Designing an antibody Fv against a Parcubacteria RelE/StbE toxin

The target is a type II toxin-antitoxin system mRNA interferase toxin of the RelE/StbE family, from the Parcubacteria group.

Target sequence: MRFRTHPVFDKEYAKLRAGEKMRFKIRRELFLKEPFHPLLHTHPLQGKYDGYWSINVGGNLRALYKYETSDSIVFSKIGTHHELFGS

Starting Fv, with heavy (H:) and light (L:) chains each numbered sequentially: VH: QVQLVESGPEMRKPGESLKISCKTSGYTSTNKWIAWVRQLPGKGLQWMGIIYPDPSITRYHPSVQGHVTMSTDSSLTTAYLQWSSLKASDTGIYYCARNDLEDLRYLAFGSWGQGTLVTVSS VL: DIQLTQSPDSLAVSLGERATINCKSSQSLLYPDSGKNALAWYQHKSGQPPKLLFFWNEPAGSGVSDRFSGSGSGTDFTLTIDNLQAEDVALYYCQHSWNGLANFGQGTKLEIK

Folding the sequences together gives this model.
Amino acid sequence: MRFRTHPVFDKEYAKLRAGEKMRFKIRRELFLKEPFHPLLHTHPLQGKYDGYWSINVGGNLRALYKYETSDSIVFSKIGTHHELFGS
Amino acid sequence: QVQLVESGPEMRKPGESLKISCKTSGYTSTNKWIAWVRQLPGKGLQWMGIIYPDPSITRYHPSVQGHVTMSTDSSLTTAYLQWSSLKASDTGIYYCARNDLEDLRYLAFGSWGQGTLVTVSS
Amino acid sequence: DIQLTQSPDSLAVSLGERATINCKSSQSLLYPDSGKNALAWYQHKSGQPPKLLFFWNEPAGSGVSDRFSGSGSGTDFTLTIDNLQAEDVALYYCQHSWNGLANFGQGTKLEIK
Repeated sequence: MRFRTHPVFDKEYAKLRAGEKMRFKIRRELFLKEPFHPLLHTHPLQGKYDGYWSINVGGNLRALYKYETSDSIVFSKIGTHHELFGS
Repeated sequence: QVQLVESGPEMRKPGESLKISCKTSGYTSTNKWIAWVRQLPGKGLQWMGIIYPDPSITRYHPSVQGHVTMSTDSSLTTAYLQWSSLKASDTGIYYCARNDLEDLRYLAFGSWGQGTLVTVSS
Repeated sequence: DIQLTQSPDSLAVSLGERATINCKSSQSLLYPDSGKNALAWYQHKSGQPPKLLFFWNEPAGSGVSDRFSGSGSGTDFTLTIDNLQAEDVALYYCQHSWNGLANFGQGTKLEIK
């Protein structure tokens, strides 16, 4: 699995605490190797984020992505559940 | 309310191609995991693989990797299982099944097709 | 990879008695964050598609007789059929899932003694 990041993701990522950045890097490596690993809770989204997918990055932190192909993705947003979904 | 209807029985010779189908009907949510499960003569149930129709994510059991291809139509309502070159050892019953669970960490197949008998002999 | 071993491979039980089928996984199927096990049970009768009986040790629907129960956690799971009926003659399978993959146990044939 290949990845790149969207500029919006990069701005949101830069605002994270060091521990949160570390958790994302660890979960990213897990996702690239085992994209449906239970810890990730990988799932498609609906409504506002139709066409996006979500993975758990630890705690309340989520990373949203889209597929470009069946084997390549773009990390598009990152934030807490409240920041992304309003709760 | 989901119904899976498979294509009818097939008879083929070794080396021939075949494409069987599994049409889902009844509802609004068409983008769900579809699995293919076979039963060869005298054997138990064998999971062959699974497809998430859009963006066409496939996972094959190693025993069938490279021998079969799973696909769906553009409307995401029909799943296909395809051989480019059948073997006599492909003789068996082929089921499609659908996972309706929202939590993709779990696979449990509550909806099944009726089965397609594939017979491959000289 | 995760392997499932069912025991016994075959059993014969008298009508009205209890049948017990075991399934052992090579690694834990318990997901700590949900408290649920990634294991399901199926009944497969000749001439019919497989029928989902249980997942998460819960009946799949109202069509599963209350004589059936699923139990266990982690690596050891049990399907129990109380008050065995002739209609319960079938092959029974456990199934796990992991990372978008699934596999069946080898199956257990249940017959009337």

All structures and binding effects here are computed predictions, and none has been measured.

Problem. Is the H:I57F variant, in CDR-H2, predicted to bind more tightly or more loosely than the starting design?

Solution. More loosely. H:I57 packs against target F36, W53 and Y67 (target residues carry no chain prefix). With phenylalanine, the model cannot place the binder reliably. A rigid ring may fit poorly among these three aromatics, so isoleucine stays.

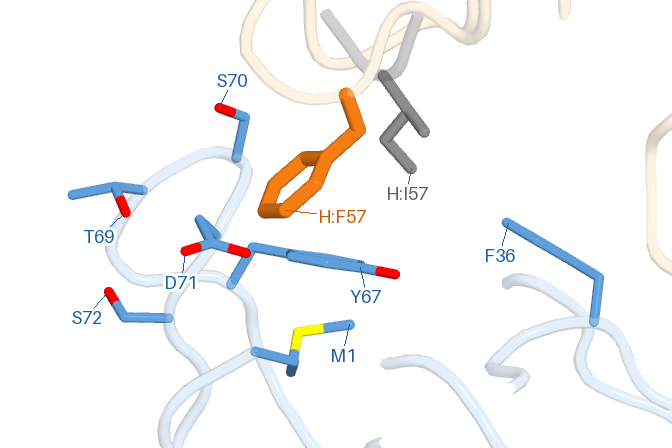
H:I57F is overlaid on the earlier pose near target F36 and Y67, with the old side chain gray, the new one orange and target residues blue. Only one of the repeated predictions is pictured each time, with dashes for its possible hydrogen bonds; the text follows the consensus of the predictions, so the two can differ.

Problem. With H:L104N in CDR-H3 and L:G100M in CDR-L3, would the modelled complex be more or less stable?

Solution. Far more stable. H:L104 only grazes target T42, whereas asparagine hydrogen-bonds to the P44 backbone and lies against P44 and Q46. L:G100 hardly reaches F36, while methionine packs against it. Nearby, H:R105 shifts from P38 to H43, L:Y31 shifts from P38 to H41, and L:N99 picks up P38.

An amide plausibly suits the loop's available backbone, and a flexible nonpolar chain suits the phenyl ring, though their contributions cannot be separated. Both carry forward.

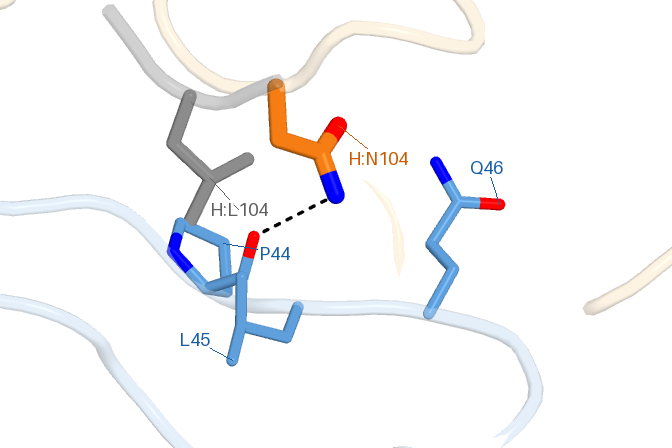
H:L104N is shown by target P44, L45 and Q46, with the old binder overlaid on the new pose.

Problem. After H:P55L, H:R59K and L:N99R, is the binder expected to attach better?

Solution. No, far less well, and its position becomes uncertain. In the best design so far, H:P55 rests on target Y67 and H:R59 on F36. L:N99 hydrogen-bonds to the F36 backbone and touches F36, H37 and P38. Any of the three replacements could disturb this patch, and none is kept.

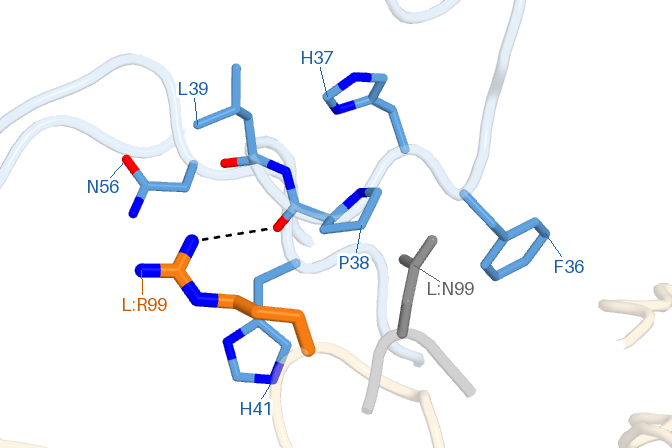
L:N99R is shown near target F36, H37 and P38.

Problem. Is predicted binding gained or reduced with H:I57S?

Solution. Greatly reduced, with no dependable pose. Small, polar serine probably cannot fill the space that isoleucine occupies among target F36, W53 and Y67. Isoleucine remains.

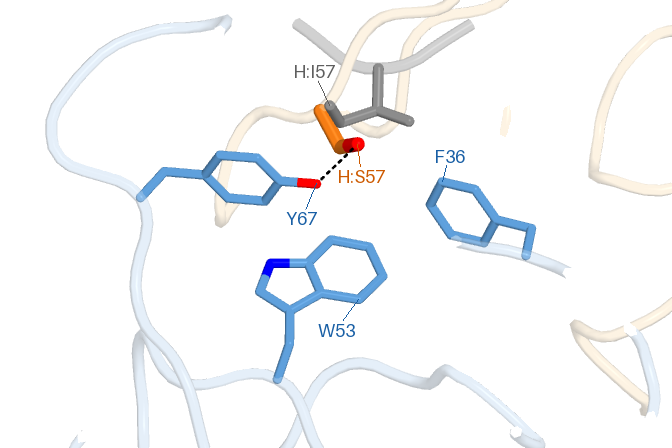
H:I57S is shown with target F36, W53 and Y67.

Problem. Do H:Y52F, H:I57V and L:Y31T together improve the computed affinity?

Solution. No, it drops. H:F52 still meets target P44 and W53, and H:V57 keeps isoleucine's three aromatic partners. In CDR-L1, however, threonine gives up tyrosine's contact with H41. Also lost are H:R105's packing on H41, L:D33's hydrogen bond to H41 and L:W98's contact with P38. Either these losses or valine's smaller size could be responsible, and the variant is set aside.

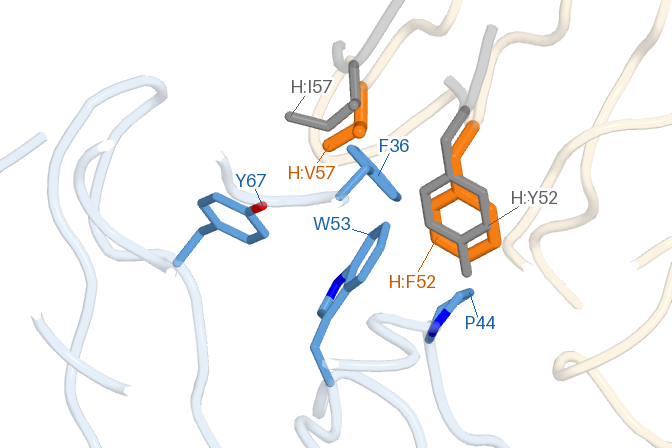
H:I57V and H:Y52F are shown with target F36, P44, W53 and Y67.

Problem. Does the model have H:Y52G binding more tightly or more loosely than the best design so far?

Solution. Far more loosely, and without a settled pose. The tyrosine ring lies against target P44 and W53, both good partners for a flat aromatic face. Glycine removes that surface and may also loosen CDR-H2. Tyrosine stays.

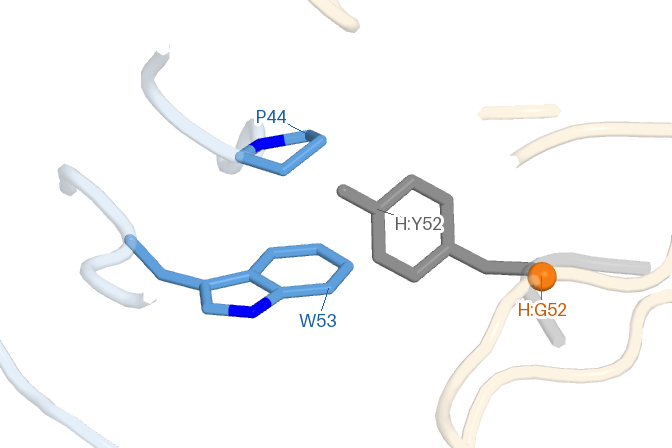
H:Y52G is overlaid on the earlier pose beside target P44 and W53.

Problem. Would L:Y31S make the predicted complex more or less stable?

Solution. It is about equally stable. Serine loses tyrosine's contact with target H41, H:R105 stops packing on H41, and L:N99 stops packing on F36 and H37. These contacts appear dispensable here, which makes L:Y31T a less likely culprit in the earlier triple replacement. With no gain, tyrosine is retained.

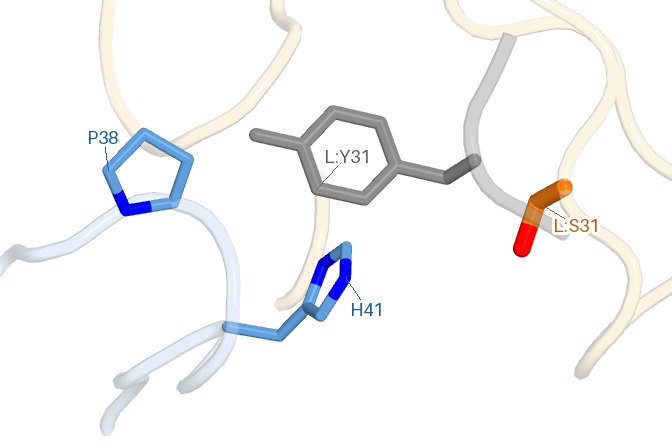
L:Y31S is shown near target P38 and H41.

Problem. After H:I57L, is the binder predicted to attach better than before?

Solution. Yes, it attaches better. Leucine meets the same target F36, W53 and Y67, but it branches farther from the backbone and may fit them more comfortably. H:P55 gains contact with S70, H:Y106 hydrogen-bonds to H41, and L:Y31 regains P38. L:N99 loses its hydrogen bond to F36 and its packing on H37. Leucine carries forward.

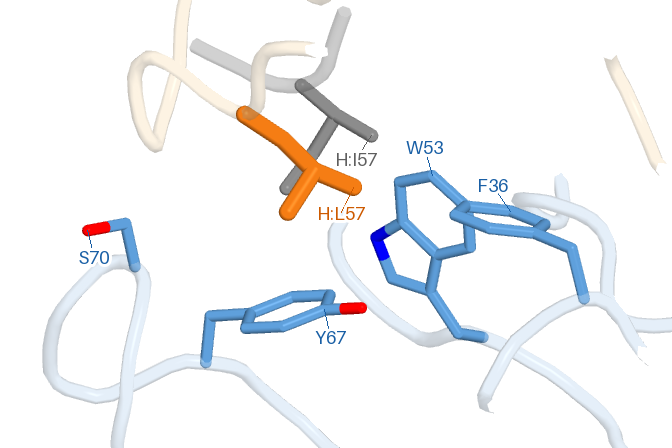
H:I57L is shown with target F36, W53, Y67 and S70.

Problem. Is modelled binding gained or reduced with H:Y52R, H:L57F and L:N99D?

Solution. Sharply reduced, and no reliable pose emerges. Arginine replaces the ring against target P44 and W53, and phenylalanine has already fared poorly at H:57. Aspartate puts a charge where L:N99 now hydrogen-bonds to the H37 backbone and touches P38. The blame cannot be divided, and all three are discarded.

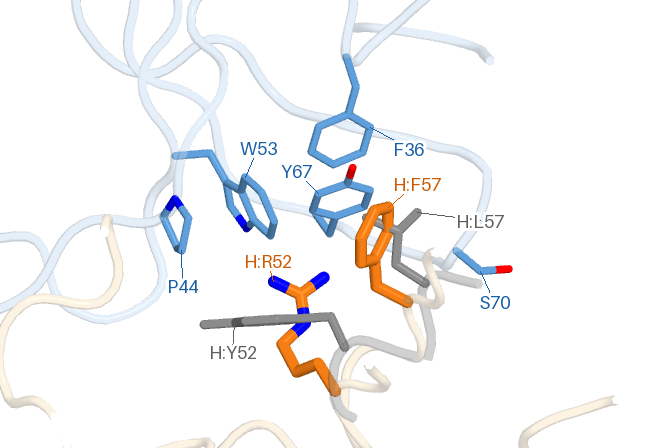
H:L57F and H:Y52R are shown with target F36, P44, W53, Y67 and S70.

Problem. Do H:L57V, H:Y106E and L:M100A improve the predicted affinity?

Solution. No, it falls steeply, leaving the binder's placement unclear. Valine shortens the side chain among the target's aromatics. Glutamate replaces a ring that packs against and hydrogen-bonds to H41, and alanine lacks methionine's reach toward F36. The combined loss of packing is a plausible cause, and none is kept.

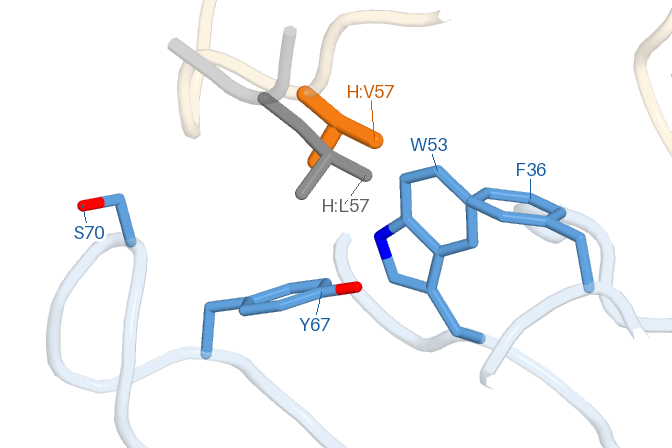
H:L57V is shown with target F36, W53, Y67 and S70.

Problem. Is the variant with H:S56D and H:L57G expected to bind more tightly or more loosely?

Solution. Much more loosely, with no trustworthy pose. H:S56 only brushes target S70, whereas H:L57 contacts F36, W53 and Y67. Given the earlier result with serine at H:57, glycine is the likelier cause, although the added charge may contribute. Both are dropped.

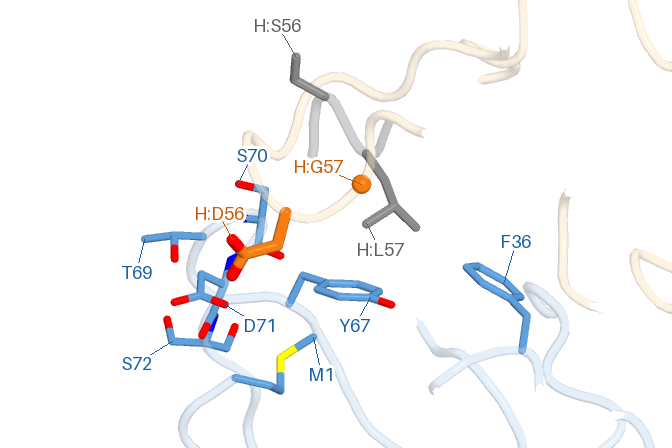
H:L57G and H:S56D are overlaid on the earlier pose near target F36, Y67 and S70.

Problem. With L:W98Y in CDR-L3, would the computed complex be more or less stable?

Solution. More stable. Both rings pack against target P38, which sits in a helix. H:R105 gains a backbone hydrogen bond with H41, while the bonds from H:Y106 to H41 and from L:N99 to the H37 backbone disappear. The smaller ring may let neighboring loops settle, but the contacts alone do not explain the gain. Tyrosine carries forward.

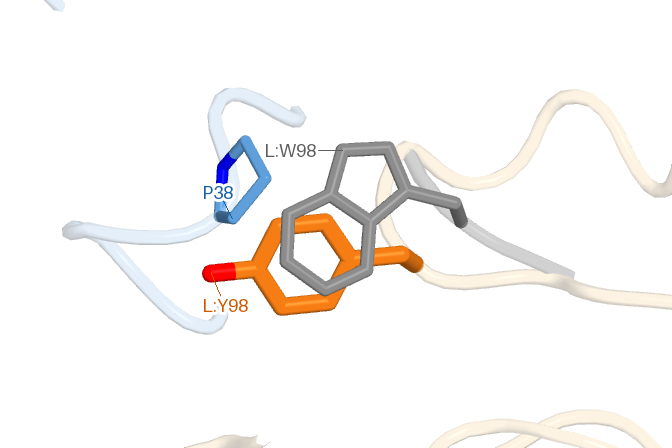
L:W98Y is shown beside target P38.

Problem. After H:L57V alone, does the model have the binder attaching better?

Solution. No, it attaches less well. Leucine here contacts target W53 and Y67, and valine touches both plus F36, so the contacts do not account for the decline. The shorter chain may simply pack less snugly. Leucine stays.

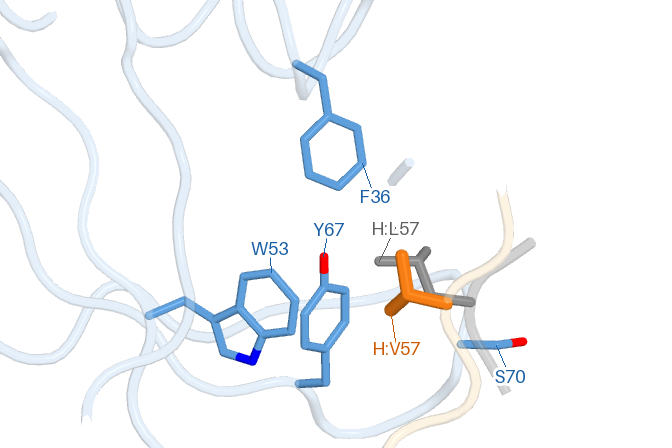
H:L57V is shown among target F36, W53, Y67 and S70.

Problem. Is predicted binding gained or reduced with H:P55L alone?

Solution. Greatly reduced. Proline rests against target Y67 and S70, while leucine keeps Y67 and trades S70 for W53. Proline's constrained backbone may shape CDR-H2 in a way that extra nonpolar bulk cannot replace. This could also explain the earlier variant containing H:P55L. Proline remains.

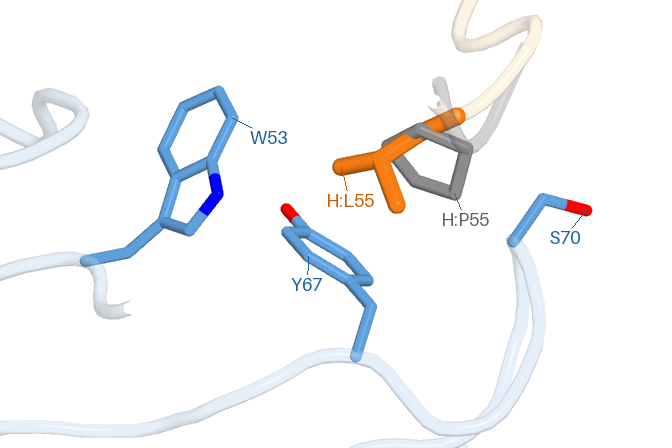
H:P55L is shown with target W53, Y67 and S70.

Problem. Do H:R105K, H:Y106G and L:Y31K improve the modelled affinity?

Solution. No, it drops greatly. H:K105 keeps target H43 but loses arginine's packing and backbone hydrogen bond with H41. H:G106 loses H41 too, and L:K31 keeps H41 but not P38. CDR-H3's loss of contact with H41 is a likely cause, though no replacement is isolated. The variant is set aside.

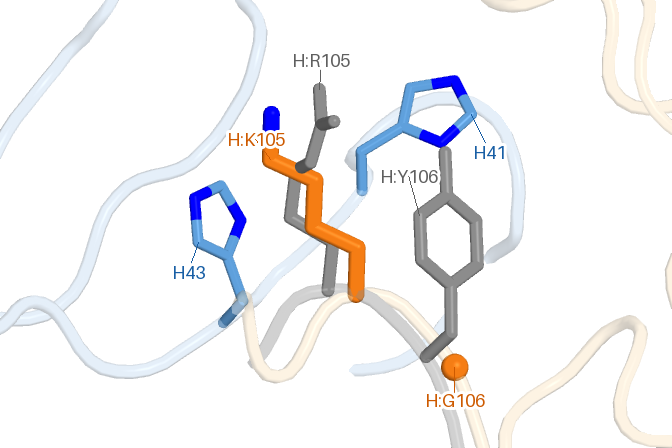
H:R105K and H:Y106G are shown with target H41 and H43.

Problem. With H:R59F, L:S34D and L:A60P, is the binder predicted to hold the target more tightly or more loosely?

Solution. More tightly. Like arginine, H:F59 packs on target F36, but it offers an uncharged aromatic surface. L:D34 just reaches H41, where serine had no lasting contact. Position L:60, in CDR-L2, makes no steady contact with either side chain, and L:N99 loses P38. Ring-to-ring packing is a plausible reason, but the gain belongs to the group, and all three are kept.

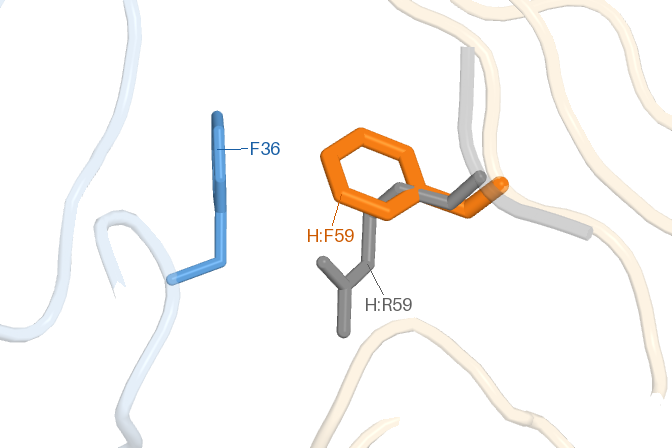
H:R59F is shown beside target F36.

The best design overall carries H:I57L, H:R59F, H:L104N, L:S34D, L:A60P, L:W98Y and L:G100M. It is predicted to bind far better than the starting design, with a confidently modelled interface.

Final sequence: VH: QVQLVESGPEMRKPGESLKISCKTSGYTSTNKWIAWVRQLPGKGLQWMGIIYPDPSLTFYHPSVQGHVTMSTDSSLTTAYLQWSSLKASDTGIYYCARNDLEDNRYLAFGSWGQGTLVTVSS VL: DIQLTQSPDSLAVSLGERATINCKSSQSLLYPDDGKNALAWYQHKSGQPPKLLFFWNEPPGSGVSDRFSGSGSGTDFTLTIDNLQAEDVALYYCQHSYNMLANFGQGTKLEIK

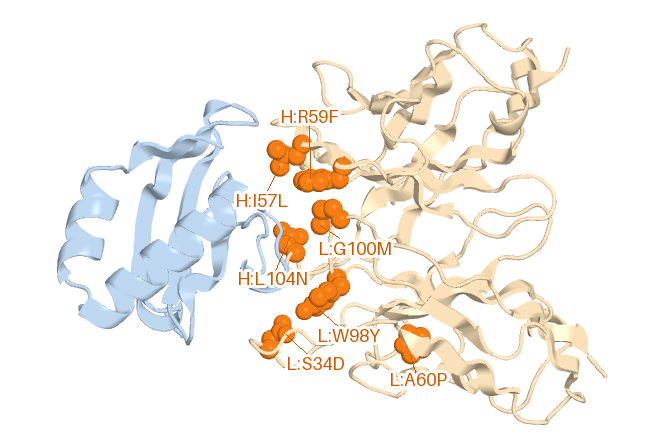
The whole final complex shows the target in pale blue, the binder in pale orange and side chains that differ from the start as orange spheres.

The predictions favor nonpolar packing against target F36 and the strand residues W53 and Y67. Leucine is the best side chain tried at H:57, supported by a ring at H:52 and proline at H:55. H:W33, H:F59 and L:M100 also cover F36, although the last two are favored only as parts of combined changes. Against P38, tyrosine is preferred to tryptophan at L:98.

Along the target loop from H41 to Q46, the favored designs mix hydrogen bonds with packing. H:N104 bonds to the P44 backbone and Q46, H:R105 meets H41 and H43, and H:Y106 and L:D33 engage H41. L:31 appears more forgiving, since it tolerates serine. The predictions argue against small, polar or aromatic residues at H:57, glycine at H:52 and leucine at H:55, and more tentatively against shortening H:R105 and H:Y106 together.